Substitutions in a minibinder against indolepyruvate oxidoreductase subunit beta

The target is indolepyruvate oxidoreductase subunit beta from Eubacteriales: MVKSIVIAGVGGQGTLLASRLIGEAATSKGYDVKVSEVHGMAQRGGSVITYVRYGDEVISPIIPLGEADVLIAFEQLEALRWIKYLKKGGLLISSTQKIDPMPVITSKMQYPDDIIDILSTRVDNCIFIDALSLAIKAGSSKAVNSVLIGRMAKDSDIDKDTWINALKKVAPLKFIDLNIIAFELGYNFS

The starting binder is: QEPDFIELSFIPGARKVIRALLIKKDPTKEDIKKTVKDLKKEVPELTEEDQQSLYEQFKDYYGIQ

A model of the two together, with the target as the first chain:
């Protein structure tokens, strides 16, 4: 069985640490792992998506549309933009953070206030989490990635201690402790 | 240059139209055609080329040939 995870965000939101953390945890568990950074054709500048796949044998790093087991989204519009990757019955974990895109149409623009409602209608298994507030509580707004991975880890077949050990290996030495706190805040999110 | 339906949802009138499509579980090509037609009413500056692009974007989004 291969677990397929799509990670979506806006440039600079820390998707690198997120993918490295999953890869390290899966490798430590003895899984085969493939990671591919894929820049989408999105009109919104700075969109970044990454595929992470792990299992007993992973043939390809590419995740076809509708085949992701999990979509992890760092921002609401990016969740809506990339939900087409999530399979039926798949899990959406999305930050509630809103990041205004560069204007492309008239001065009448406003960030939509109904994205969570739309996603909840389309996806049976949704988790929306104010990951920014939790990361700040842990000590840094930069730890949003650890919050989101913590929530996913709760539902994974990889035990919590393996995730914590992976964090110790991939996080910058100076920031290990706050990323563990952020991870645990996500892990315990109800 | 090319319109992006996600970014069109920042326009309140267009958002209402796009939302109506996005909450459908199994939209048809006819649902998409109606949506693009209604988007033109809300955003009159959409060209015929823009409308065709939006139609293809919605088909791709739903995996419709």
């Amino acid at each position: 069985m291969v677990k397929s995870i799509v990670i979506a965000g806006v440039g600079g939101q820390g998707t690198l640490l997120a993918s490295r953390l999953i890869g390290e945890a899966a490798t430590s568990k003895g899984y085969d792992v493939k990671v591919s950074e894929v820049h989408g054709m999105a009109q919104r500048g700075g969109s970044v998506i990454t595929y992470v796949r792990y299992g007993d044998e992973v043939i390809s790093p590419i995740i076809p549309l509708g085949e992701a087991d999990v979509l992890i989204a760092f921002e609401q519009l990016e969740a809506l933009r990339w939900i087409k990757y999530l399979k039926k019955g798949g899990l959406l974990i999305s930050s509630t953070q809103k990041i205004d895109p560069m204007p492309v149409i008239t001065s009448k623009m406003q960030y939509p206030d109904d994205i969570i409602d739309i996603l909840s209608t389309r996806v049976d298994n949704c988790i929306f989490i104010d990951a920014l507030s939790l990361a700040i509580k842990a000590g840094s707004s930069k730890a949003v990635n650890s919050v989101l991975i913590g929530r996913m880890a709760k539902d994974s077949d990889i035990d919590k201690d393996t995730w914590i050990n992976a964090l110790k290996k991939v996080a910058p030495l100076k920031f290990i402790d706050l990323n563990i706190i952020a991870f645990e805040l996500g892990y315990n999110f109800s | 240059q090319e319109p992006d339906f996600i970014e069109l949802s920042f326009i309140p009138g267009a958002r209402k139209v796009i939302r109506a499509l996005l909450i459908k579980k199994d939209p048809t090509k006819e649902d998409i055609k109606k949506t693009v037609k209604d988007l033109k009413k809300e955003v009159p500056e959409l060209t015929e080329e823009d409308q065709q692009s939006l139609y293809e974007q919605f088909k791709d989004y739903y995996g419709i040939q």

All structures here, and all gains, losses and ties in binding, are computed rather than measured.

In trial 1, consider L to H at position 8 and F to Q at position 10, which together are predicted to worsen binding. In the starting binder's first helix, L8 rests on target I105, while F10 lies among target L77, P101 and the loop from M109 to P112. The variant cannot be placed reliably on the target. Polar replacements probably suit these largely nonpolar surfaces poorly, though neither substitution can be blamed alone.

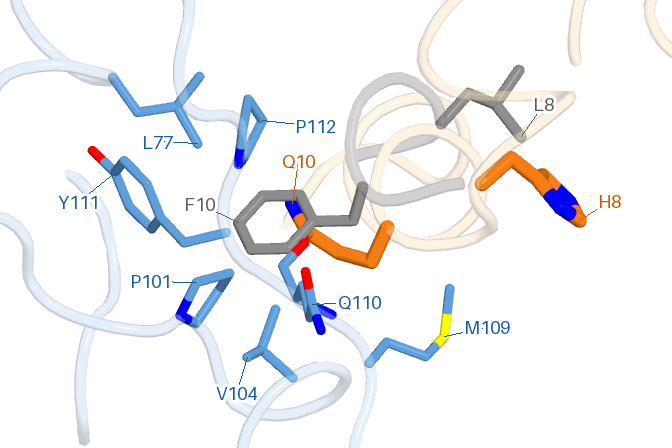
L to H at position 8 and F to Q at position 10 near target L77, P101 and Y111, with old side chains gray, new ones orange and target residues blue. The close-ups each come from a single predicted structure, whose polar contacts are dashed; the text follows the consensus of the predictions, so the two can differ.

In the trial 2 variant, I to A at position 6, the predicted interaction is weakened. Binder I6, also in the first helix, sits against target L77, L80 and R81. The variant has no dependable bound arrangement, but alanine is presumably too short to cover that patch.

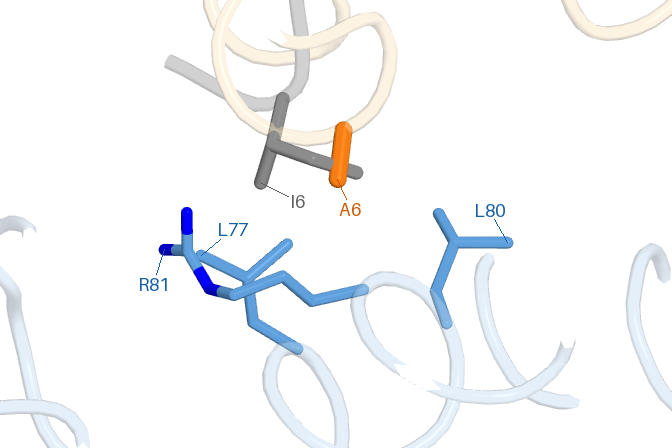
I to A at position 6, with target L77, L80 and R81.

Trial 3 makes D to K at position 4 and R to L at position 15 on the binder: predicted binding is down against the starting design. Binder D4, in a loop, forms a salt bridge with target R81, and R15, in the second helix, leans on target P112. The variant's placement is uncertain. Lysine would plausibly repel the arginine that aspartate attracts, although position 15 may also contribute.

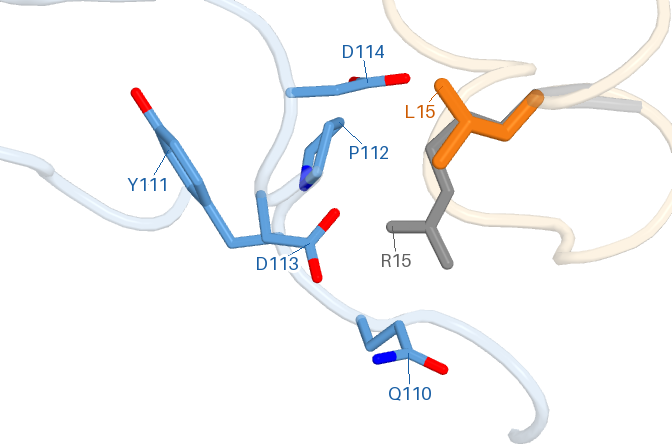
R to L at position 15, overlaid on the earlier design's pose, with target Q110 through D114.

In trial 4, P to S at position 3 with F to Y at position 10 produces looser predicted binding than the starting design. Binder P3 has no lasting target contact, so suspicion falls on the well-surrounded F10, whose site may not accommodate an added hydroxyl. With paired substitutions and no trustworthy model of the complex, this remains a guess.

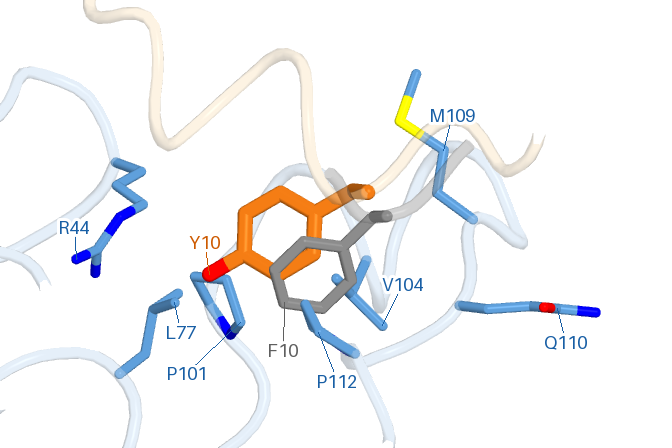
F to Y at position 10, with target L77, P101, M109 and P112.

For trial 5, consider E to S at position 2, which is predicted to leave binding about the same. Neither residue steadily engages the target from this binder loop, which probably explains the indifference.

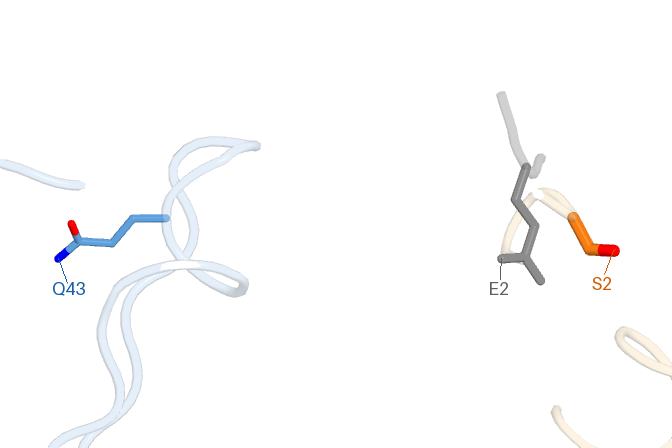
E to S at position 2, with target Q43.

In the trial 6 variant, I to F at position 11, the predicted interaction is roughly preserved. Binder I11, in a loop, only grazes target I105 and K108. The variant's position on the target is unresolved, so the tie says little about how the ring fits. The starting design remains the best so far.

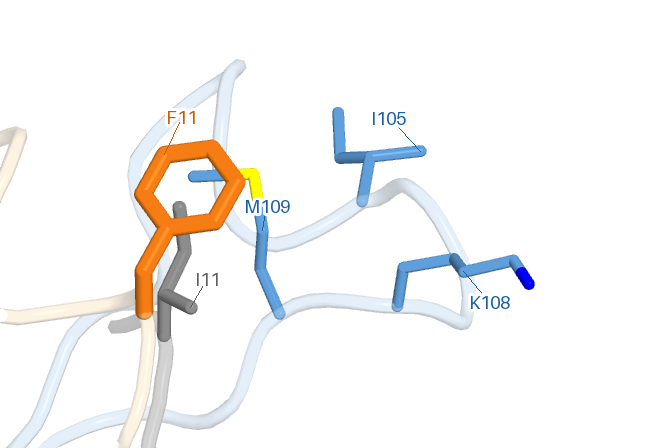
I to F at position 11, with target I105, K108 and M109.

Trial 7 makes R to H at position 15 and D to E at position 60 on the binder: predicted binding is sharply up. H15 keeps arginine's contact with target P112 and adds a hydrogen bond to target D114. In the fourth helix, E60 retains the salt bridge to target K84 and, being longer, also reaches target L65. Elsewhere, binder E7 gains a salt bridge to target R81. Either substitution could drive the gain, and both are carried forward.

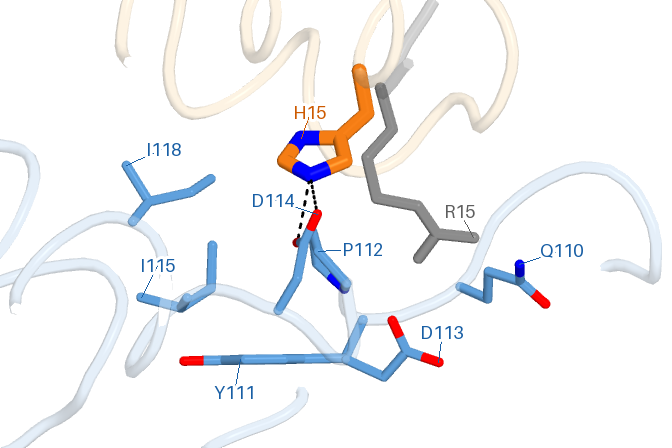
R to H at position 15, with target P112, D114 and I118.

In trial 8, E to N at position 7 with L to S at position 22 produces much looser predicted binding than the best design so far. Neutral asparagine cannot keep the salt bridge from binder E7 to target R81. Binder L22, in the second helix, covers target L80 and I118 and has a backbone hydrogen bond with target R122. No reliable complex emerges, but small, polar serine seems a poor cover for that hydrophobic patch. The two effects cannot be separated here.

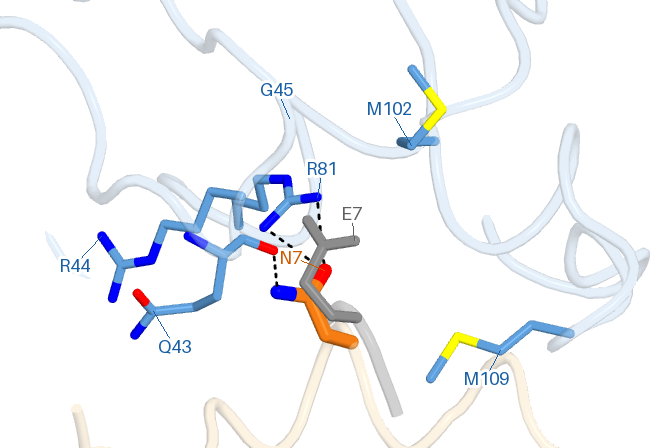
E to N at position 7, with target R44, R81 and M102.

For trial 9, consider E to L at position 7 and S to M at position 9, which together are predicted to improve binding. Binder L7 trades the salt bridge with target R81 for contact with target P101. Where S9 only skims target Q110 and P112, M9 settles against target L80. Binder F10 gains packing against target V104 and Q110, and binder I11 against target M109.

Meanwhile, F10 loses its backbone hydrogen bond to target Q110, and binder P12 and H15 come away from target Q110 and P112, respectively. A broader nonpolar face on the first helix appears to outweigh these losses, and both substitutions are kept. Since the E7 salt bridge can be given up here, position 22 looks the likelier cause of the drop in trial 8.

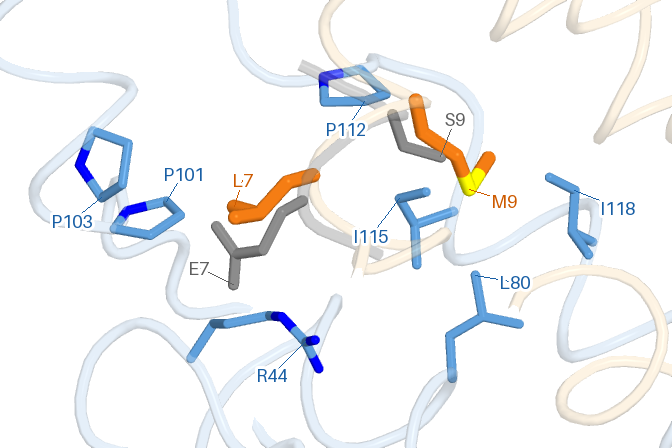
E to L at position 7 and S to M at position 9, with target L80, P101 and P103.

In the trial 10 variant, Y to E at position 62, the predicted interaction is strengthened. Binder Y62, in the fourth helix, lies against target R122 and hydrogen bonds to it, whereas E62 forms a salt bridge with it. A full negative charge probably complements the arginine better. Binder I23 also gains contact with target I118, and binder Y61 with target L80. The substitution is carried forward.

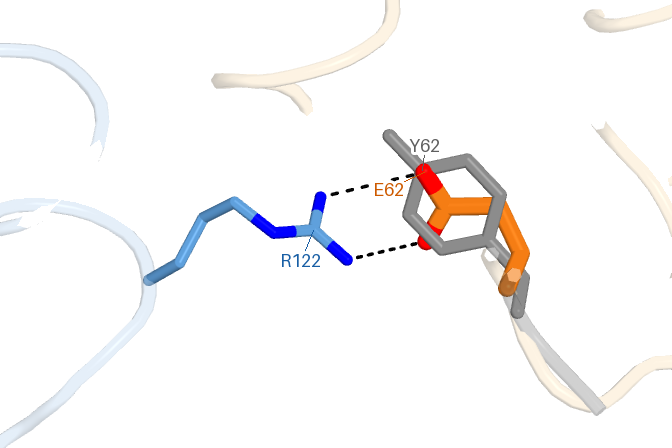
Y to E at position 62, with target R122.

Trial 11 makes D to N at position 4 on the binder: predicted binding is down against the best design so far. The salt bridge to target R81 dwindles to a glancing contact, and binder I11 and I23 lose touch with target M109 and I118, respectively. Asparagine is close to aspartate in shape, so charge seems to be what matters, consistent with trial 3. D4 stays.

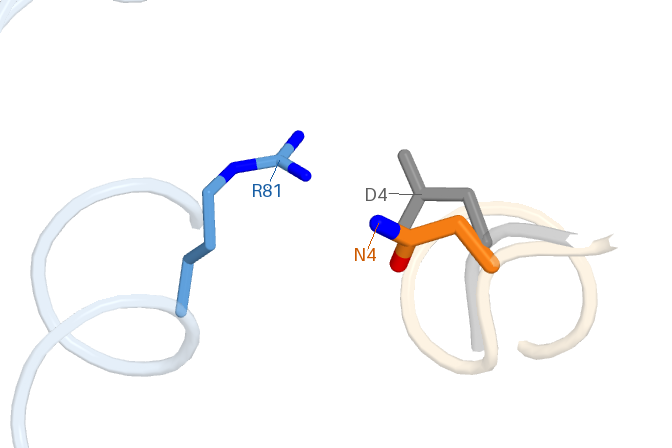
D to N at position 4, with target R81.

In trial 12, H to A at position 15 with Y to L at position 61 produces looser predicted binding than the best design so far. Alanine gives up the hydrogen bond to target D114. Binder Y61 hydrogen bonds to the backbone of target L80 and lies against target L80, I83, K84 and R122, while L61 engages only R122. New contacts from binder F5, F10 and E60 apparently fail to compensate. Either substitution may be responsible, and neither is kept.

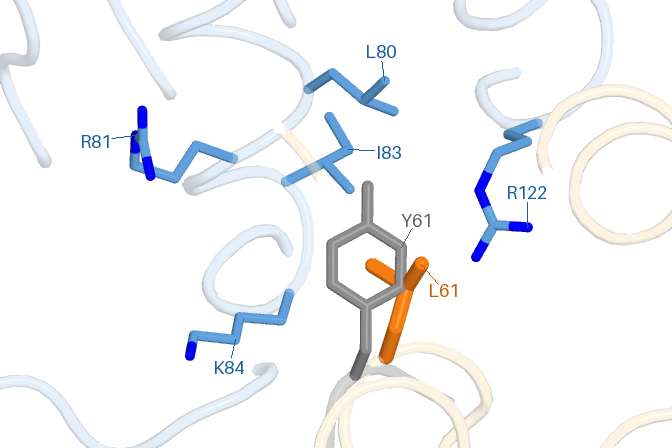
Y to L at position 61, with target L80, I83, K84 and R122.

For trial 13, consider I to N at position 6, which is predicted to worsen binding. Binder N6 still meets target R81 and hydrogen bonds to the backbone of target L77, but loses isoleucine's packing against target L77 and L80. Together with trial 2, this suggests that the position needs nonpolar bulk, which a hydrogen bond does not replace. I6 stays.

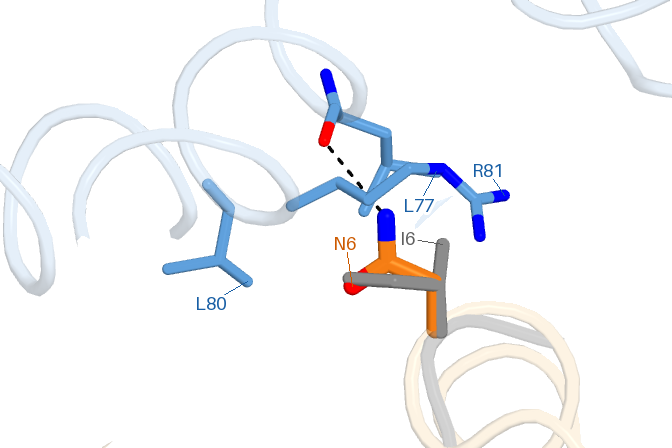
I to N at position 6, with target L77, L80 and R81.

In the trial 14 variant, L to I at position 7, the predicted interaction is about the same, and L7 stays. Both isomers rest on target P101 and P103, so branching seems unimportant here. Binder I11 loses contact with target M109, as it also does in trials 11 to 13, suggesting that this loss alone does not explain those declines.

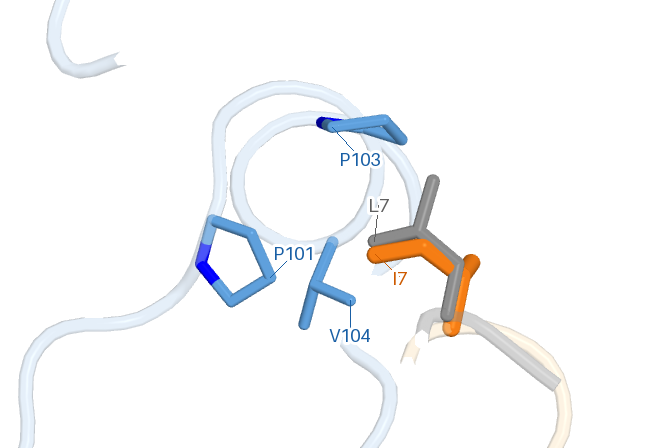
L to I at position 7, with target P101, P103 and V104.

Trial 15 makes L to Y at position 22 on the binder: predicted binding is sharply down against the best design so far. Leucine fits against target L80 and I118, while the variant has no dependable placement from which to read contacts. Tyrosine may be too bulky or too polar. Taken with the serine in trial 8, this points to a preference for a medium-sized hydrophobic side chain.

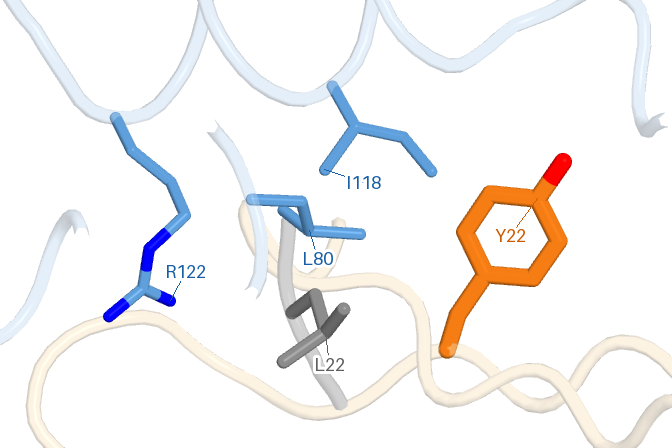
L to Y at position 22, overlaid on the earlier design's pose, with target L80, I118 and R122.

The best design overall comes from trial 10, carries L7, M9, H15, E60 and E62, and is predicted to bind far better than the start: QEPDFILLMFIPGAHKVIRALLIKKDPTKEDIKKTVKDLKKEVPELTEEDQQSLYEQFKEYEGIQ

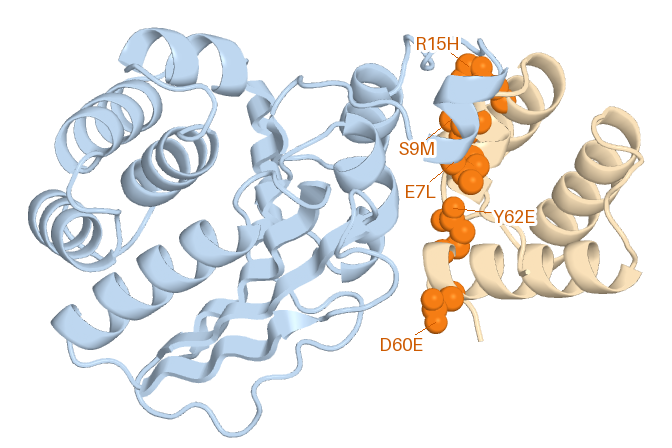
The final complex, with the target pale blue, the binder pale orange and side chains that differ from the start as orange spheres.

For this target, the predictions favor hydrophobic contacts supported by matched charges. On the binder's first helix, that means isoleucine at 6 against target L77 and L80, leucine or isoleucine at 7 against target P101 and P103, and, on evidence from paired substitutions, methionine at 9 and phenylalanine at 10. On the second helix, leucine at 22 covers target L80 and I118.

Acidic side chains are favored at binder positions 4, 60 and 62, facing target R81, K84 and R122, with the clearest evidence at 4 and 62. Binder H15 and R19 meet target D114, and binder Y61 combines packing with a hydrogen bond, though none of these is tested alone. The predictions argue against removing the charge at position 4, placing small or polar residues at 6, and putting tyrosine at 22. Less certainly, they also disfavor polar groups at 10 and serine at 22.